Shaping a nanobody against the septum formation inhibitor Maf

The target is the septum formation inhibitor Maf from Alphaproteobacteria, possibly just one domain of it. The structures here are computed, and every effect on binding is a judgment drawn from a predicted interface, with nothing measured.

Target sequence: MGQADRDFDSLGPENVRNINTQYGAGRTGTLSDGTRVTVRPGSSDGRPTLEMRNPTSNRGTEIRYDP

Starting nanobody: QVKLEESGGGLVQAGRSLRLSCAASEHTSSFYLLGWFRQAPGKERESVAVILNDFGGESYADSVKGRFTISRDNAKKTLYLQMNSLKPEDTAVYYCAALKNSRRPSFSWGQGTQVTVSS

In silico complex, binder last:
Amino acid sequence: MGQADRDFDSLGPENVRNINTQYGAGRTGTLSDGTRVTVRPGSSDGRPTLEMRNPTSNRGTEIRYDP
Amino acid sequence: QVKLEESGGGLVQAGRSLRLSCAASEHTSSFYLLGWFRQAPGKERESVAVILNDFGGESYADSVKGRFTISRDNAKKTLYLQMNSLKPEDTAVYYCAALKNSRRPSFSWGQGTQVTVSS
């Protein structure tokens, strides 16, 4: 979670909220351009994940981090 | 690490245009996120325009929609921001940012270029 949390923070998201996922506690927020950003522990492979989604298309990407 | 270097900032009168460039050390197709962010004095950094590669598309802050256009040239490893109809409120340091998915992903940030819009 370390680098994933740092990258989430560096993006400067607004309205940051804690969330619970099936993999543990995470955080979600929104960039000023509307991009939704979520950082969460673990996915199916156990790696921390930074998720980003375009506000119009609701499409995006997941960045997986080394433990 | 990815290196990013902004250029094209300066002092301009309101209503005029500027084009910012960001030279990257890698092809722009190597990044999952490419974007322009800005920070005005006494304010938090905010995203201005973002490209999520592959299927995500482009997004813009409401304050710049219709005036700013983000673009890229993959072959030249360059990200652009065309800023039209500039307003004094657009005065800020503009930063280029990129996120590459690798074994140790992290955001890369440029040093910033100052844009000052006088009334």
């Amino acid at each position: 979670m370390g680098q994933a949390d740092r990258d989430f923070d560096s993006l400067g998201p607004e309205n940051v909220r804690n969330i619970n996922t099936q993999y543990g506690a995470g955080r979600t927020g929104t960039l000023s351009d509307g991009t939704r950003v979520t950082v969460r522990p673990g996915s199916s492979d156990g790696r921390p994940t930074l998720e980003m989604r375009n506000p119009t298309s609701n499409r995006g990407t997941e960045i997986r981090y080394d433990p | 690490q990815v290196k990013l270097e902004e250029s094209g900032g300066g002092l301009v009168q309101a209503g005029r245009s500027l084009r910012l460039s960001c030279a990257a050390s890698e092809h722009t197709s190597s990044f999952y996120l490419l974007g322009w962010f800005r920070q005005a004095p006494g304010k938090e950094r905010e995203s201005v325009a973002v490209i999520l590669n592959d299927f995500g598309g482009e997004s813009y802050a409401d304050s710049v929609k219709g005036r700013f256009t983000i673009s890229r040239d993959n072959a030249k490893k360059t990200l652009y921001l065309q800023m039209n109809s500039l307003k004094p409120e657009d005065t800020a340091v503009y930063y280029c940012a990129a996120l590459k998915n690798s074994r140790r992903p992290s955001f890369s940030w440029g040093q910033g270029t100052q844009v000052t819009v006088s009334s």

Residues are numbered sequentially along each chain, without an antibody numbering scheme. In the starting design, Tyr32 and Leu33 of CDR1 and Leu99 and Pro105 of CDR3 rest on target strands bearing Met52, Thr61, Ile63 and Tyr65. The binder's Phe37, Phe107 and Trp109 cover a target helix carrying Asp7, Ser10 and Leu11. CDR2 and framework Ser47 hydrogen bond to the target loops around Asp33 and Asn54. Each variant is made from the working design, the best so far, and compared with it.

The first variant changes three CDR2 residues, phenylalanine 55 to aspartate, glycine 57 to arginine and glutamate 58 to threonine, and predicted affinity decreases sharply. Asp55 forms a salt bridge with the target's Arg59, where the ring used to pack, but Arg57 only grazes the target. Position 58 loses its backbone hydrogen bond to the target's Asn54, and binder Leu52 leaves the target's Met52 and Arg53. One new charge pair apparently cannot repay these losses.

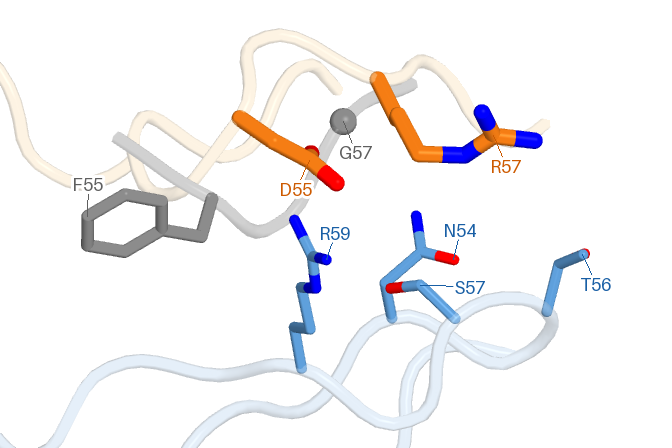
Phenylalanine 55 to aspartate and glycine 57 to arginine near target Asn54, Ser57 and Arg59, with old side chains gray, new ones orange and target residues blue. Dashes in these pictures mark polar contacts in a single prediction; the text follows the consensus of the predictions, so the two can differ.

With leucine 99 to isoleucine in CDR3, the variant comes out behind in the prediction. Ile99 keeps the contact with the target's Ile63 and adds Met52, yet in CDR2, Leu52 loses the target's Asn54 and Ser59 loses its Pro55. The local gain may come at the cost of fit elsewhere.

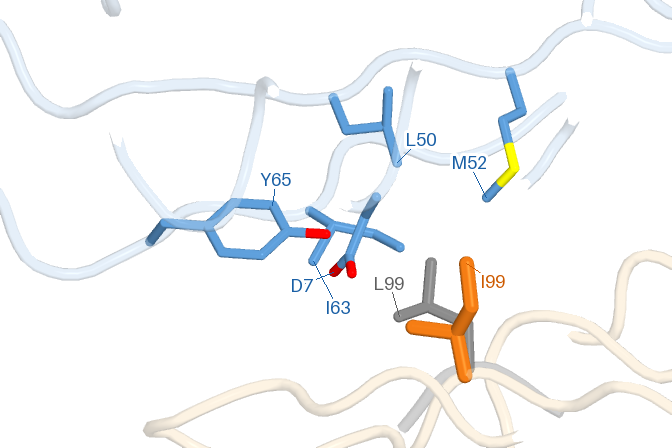
Leucine 99 to isoleucine, with target Met52 and Ile63.

Changing proline 105 to phenylalanine sends computed binding far down. The CDR3 proline lies against the target's Ile63 and Tyr65, whereas the variant cannot be placed with confidence. The aromatic ring may be too large for this spot.

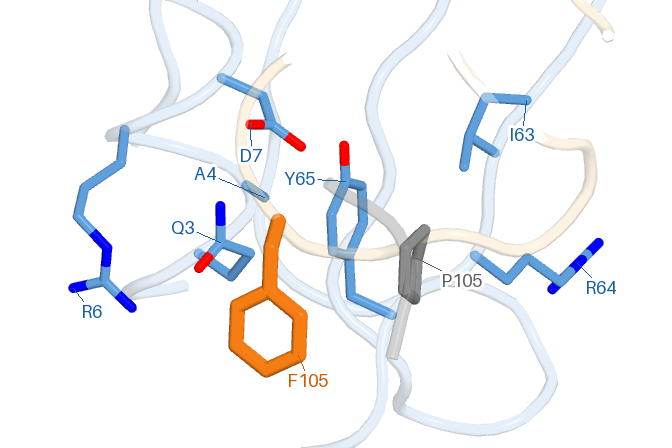
Proline 105 to phenylalanine, overlaid on the earlier pose, with target Ile63 and Tyr65.

For leucine 99 to aspartate, asparagine 101 to aspartate and serine 102 to arginine, the predicted effect is strongly negative. No reliable complex emerges. Of these CDR3 residues, only Leu99 had a firm contact, so a charge facing the target's hydrophobic Ile63 is a plausible but unproven cause.

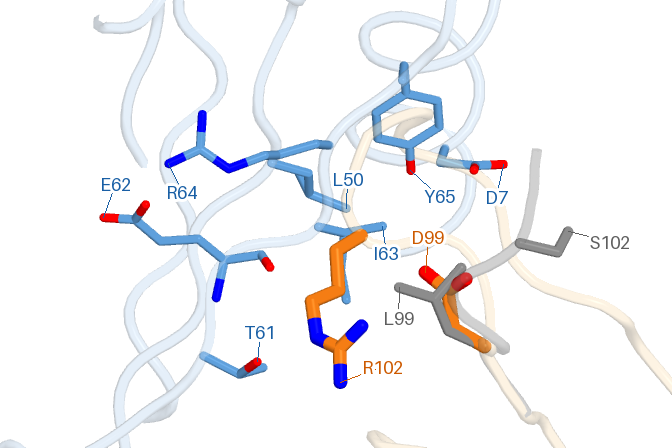
Leucine 99 to aspartate and serine 102 to arginine, overlaid on the earlier pose, with target Ile63 and Arg64.

A variant combining leucine 99 to phenylalanine, serine 102 to tyrosine and arginine 103 to methionine is far inferior by the score. Its placement is also uncertain. Ser102 and Arg103 only brushed the target's Arg64 and Asp66, and two new rings could crowd CDR3 beside the target's Ile63.

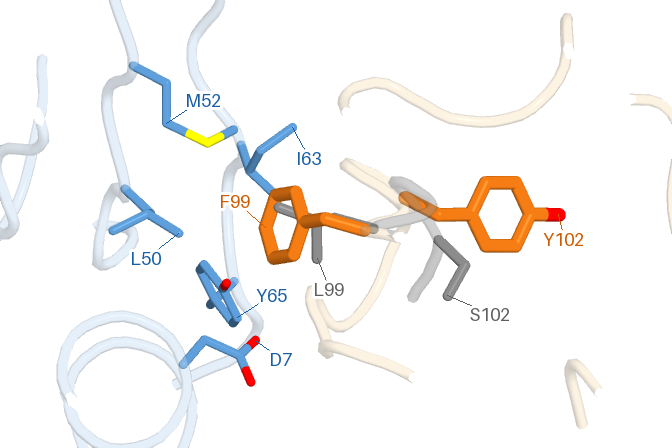
Leucine 99 to phenylalanine and serine 102 to tyrosine, overlaid on the earlier pose, with target Ile63 and Tyr65.

When CDR2 takes leucine 52 to glycine, predicted affinity decreases. The leucine spans the target's Met52, Arg53 and Asn54, while glycine holds no steady contact. Binder Phe55 picks up the target's Thr35, Arg53 and Asn54, but this seems an incomplete substitute for the missing side chain.

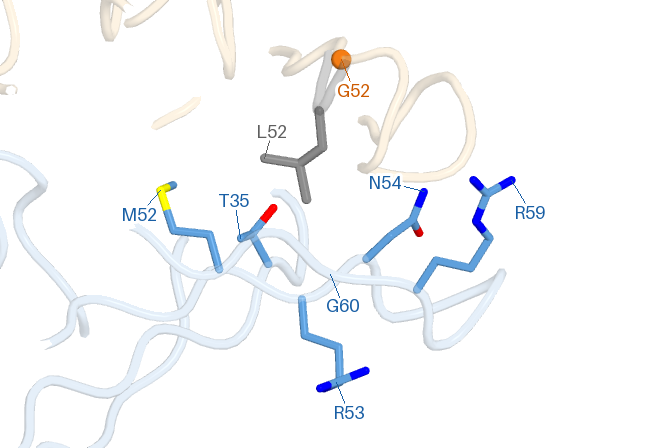
Leucine 52 to glycine, with target Met52, Arg53 and Asn54.

With leucine 33 to methionine in CDR1, computed binding goes up. Both side chains pack against the target's Met52, so the contacts alone do not explain the gain. Methionine is unbranched and flexible, and may settle more comfortably on that nonpolar surface. This becomes the working design.

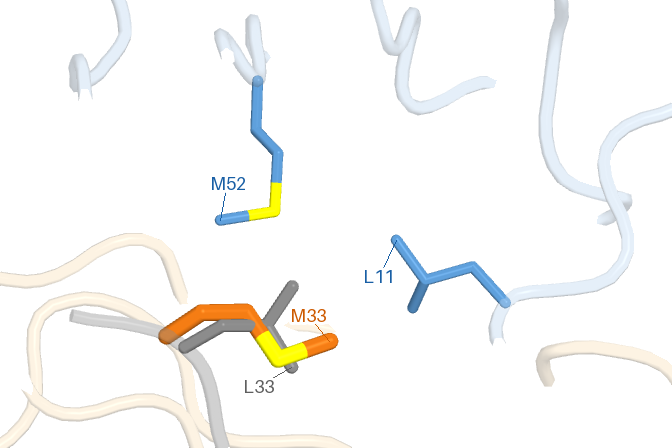
Leucine 33 to methionine, with target Leu11 and Met52.

Leucine 52 to proline, glycine 57 to aspartate and phenylalanine 107 to lysine together come out far behind in the prediction. No dependable pose is found. The edits remove both the Leu52 side chain and the ring covering the target's Asp7, Leu11 and Met52. Lysine might pair with Asp7 but is a poor match for the other two, though the edits' effects cannot be separated.

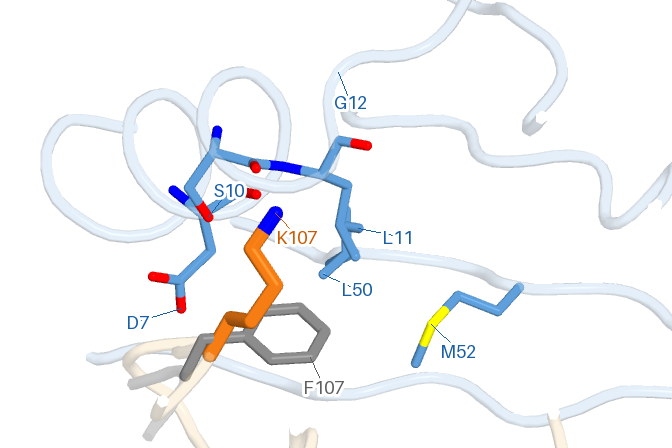
Phenylalanine 107 to lysine, overlaid on the earlier pose, with target Asp7, Leu11 and Met52.

Pairing leucine 99 to isoleucine with proline 105 to valine has a positive predicted effect. Ile99 still meets the target's Ile63, and Val105 keeps Ile63 and Tyr65. Binder Phe107 gains packing on the target's Ser10 but loses its backbone hydrogen bond to Asp7, and binder Ser106 leaves the target's Gln3. Ile99 alone was unfavorable before Met33 arrived, so its value appears to depend on its neighbors. Both edits are carried forward.

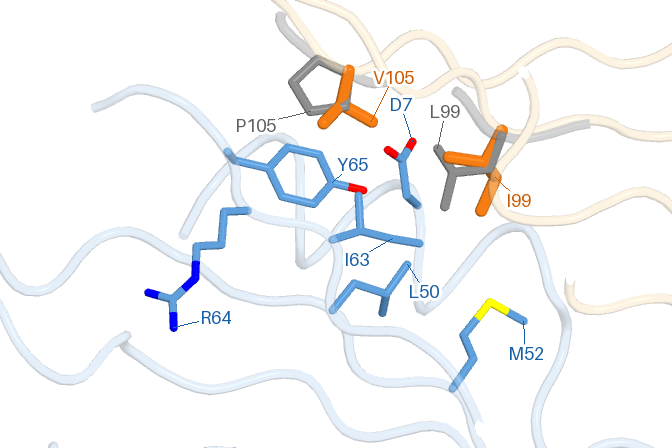
Proline 105 to valine and leucine 99 to isoleucine, with target Ile63 and Tyr65.

After aspartate 54 to isoleucine in CDR2, predicted affinity decreases steeply. The variant has no trustworthy pose, although Asp54 had no steady target contact to lose. Perhaps the aspartate supports the shape of its loop.

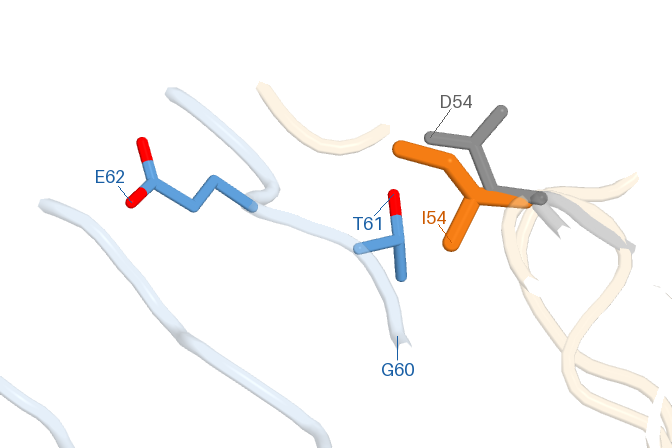
Aspartate 54 to isoleucine, overlaid on the earlier pose, with target Gly60, Thr61 and Glu62.

Tyrosine 32 to proline, together with aspartate 54 to isoleucine, is much inferior by the score. Tyr32 packed on the target's Thr61 and Ile63, and the new complex is unresolved. Since Ile54 does this by itself, we learn little about the proline.

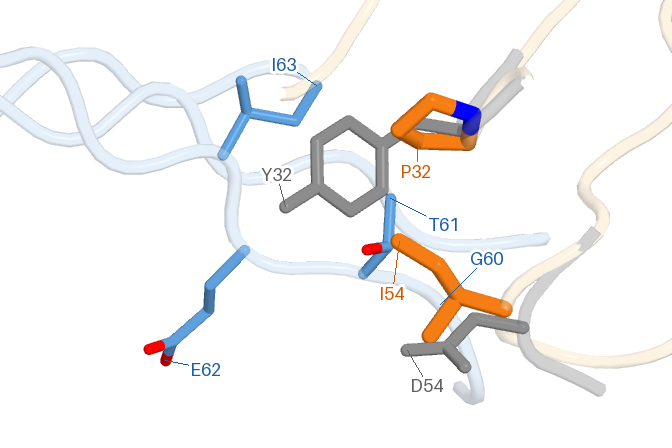
Aspartate 54 to isoleucine and tyrosine 32 to proline, overlaid on the earlier pose, with target Thr61 and Ile63.

Computed binding goes down heavily with leucine 52 to methionine, phenylalanine 55 to histidine and arginine 103 to histidine. The binder adopts a different pose. His55 hydrogen bonds to the target's Asp33 and Asn54, where Phe55 had been skimming Arg59. However, the binder's new Met52 makes only glancing contacts and His103 none that last. The polar gains probably do not offset the lost leucine packing.

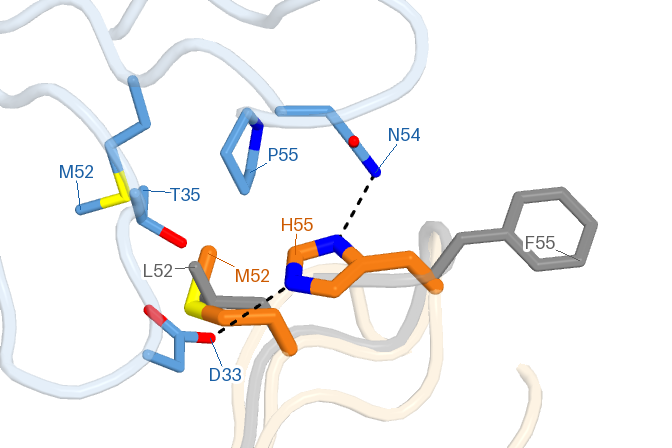
Leucine 52 to methionine and phenylalanine 55 to histidine, with the old binder overlaid on the new pose, near target Asp33, Met52 and Asn54.

The predicted effect of aspartate 54 to tyrosine, arginine 104 to leucine and valine 105 to serine is severely negative. The pose is again uncertain. Serine offers less nonpolar surface to the target's Ile63 and Tyr65, and leucine removes a positive charge near its Asp66, but losing binder Asp54 might be enough alone.

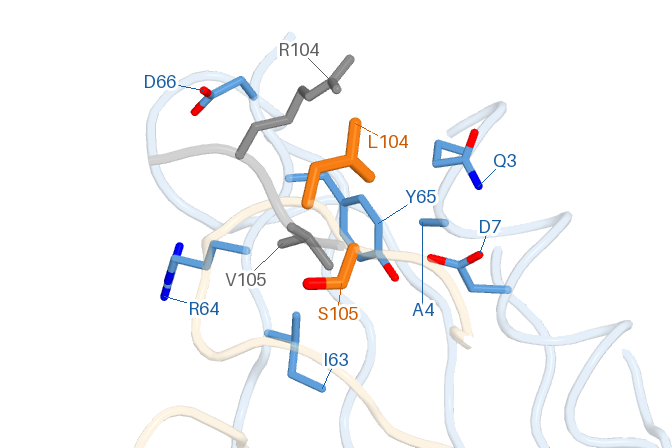
Valine 105 to serine and arginine 104 to leucine, overlaid on the earlier pose, with target Ile63, Tyr65 and Asp66.

Aspartate 54 to leucine, isoleucine 99 to leucine and valine 105 to proline leave the variant far behind in the prediction. It cannot be confidently docked. The two CDR3 edits simply restore an earlier working design that packed on the target's Ile63 and Tyr65, which points to position 54 as the cause.

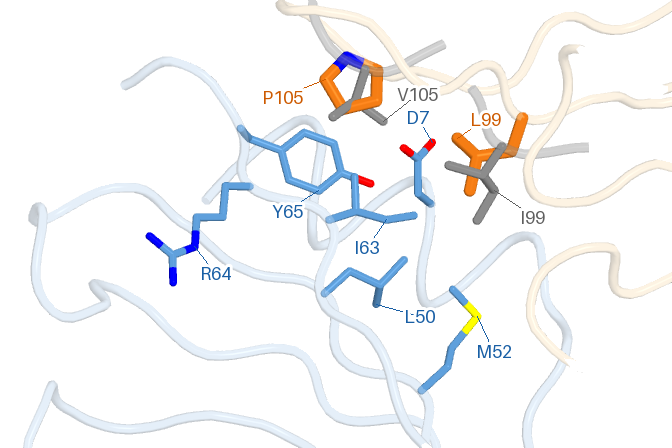
Valine 105 to proline and isoleucine 99 to leucine, with target Ile63 and Tyr65.

With valine 50 to isoleucine, aspartate 54 to arginine and glycine 56 to aspartate, predicted affinity decreases greatly. Ile50 still packs on the target's Asp33 and Arg54 finds no steady partner, while Asp56 loses the glycine's backbone hydrogen bonds to the target's Asn54 and Ser57. Binder Glu58 and Ser47 also lose bonds, to the target's Asn54 and Ser32 respectively, despite new packing by binder Ala61 and Arg104. Glycine may permit a backbone turn that this network needs.

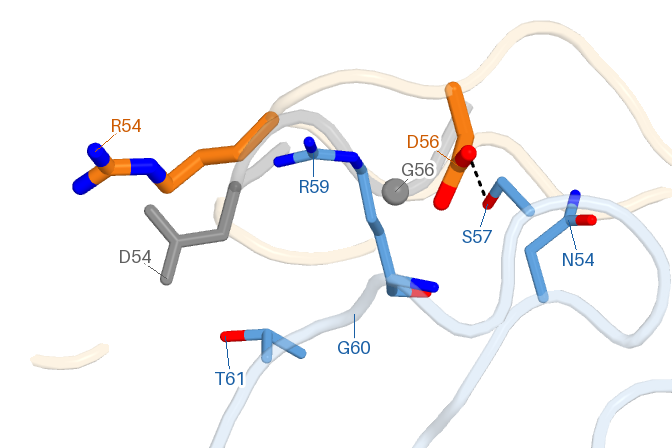
Glycine 56 to aspartate and aspartate 54 to arginine, with target Asn54, Ser57 and Arg59.

Tyrosine 32 to proline, asparagine 101 to aspartate and arginine 103 to proline give a variant that is superior by the score. Pro32 keeps the target's Thr61 but gives up Ile63, which Asp101 only brushes, and Pro103 has no steady contact. Binder Trp109 trades packing on the target's Ser10 for a hydrogen bond. The prolines may stiffen CDR1 and CDR3 helpfully, but no edit can be credited alone. All three are kept.

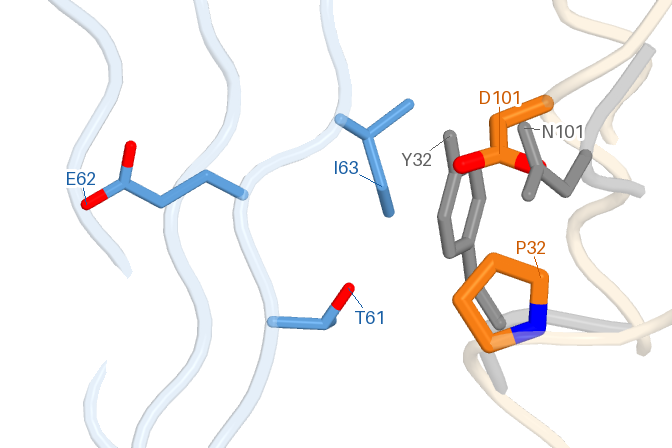
Tyrosine 32 to proline and asparagine 101 to aspartate, with target Thr61, Glu62 and Ile63.

This design is the best overall, far ahead of the start in the prediction and with a confidently modelled interface. It carries Pro32, Met33, Ile99, Asp101, Pro103 and Val105. Its Arg104 forms a salt bridge with the target's Asp66, and its Asn53 hydrogen bonds to the backbone of the target's Gly60.

Final sequence: QVKLEESGGGLVQAGRSLRLSCAASEHTSSFPMLGWFRQAPGKERESVAVILNDFGGESYADSVKGRFTISRDNAKKTLYLQMNSLKPEDTAVYYCAAIKDSPRVSFSWGQGTQVTVSS

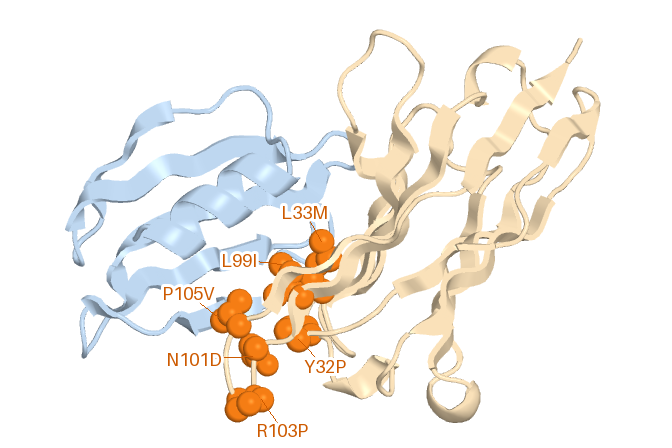
The whole final complex, with the target pale blue, the binder pale orange and side chains that differ from the start as orange spheres.

The predictions favor moderately sized nonpolar side chains over the target's strands: binder Met33 and Leu52 on Met52, and the pair Ile99 and Val105 on the patch formed by Ile63 and Tyr65. The best design also retains Phe37, Phe107 and Trp109 against the target helix. At the target's loops, the predictions favor preserving the hydrogen bonds from binder Ser47, Gly56, Glu58 and Ser59, and keeping binder Asp54 despite its lack of steady contact. They argue against aromatic bulk at 105, stripping the side chain from 52 and, less certainly, rings or charges at 99 and a charge at 107. They also discourage buying a new polar contact at the expense of existing packing and backbone bonds.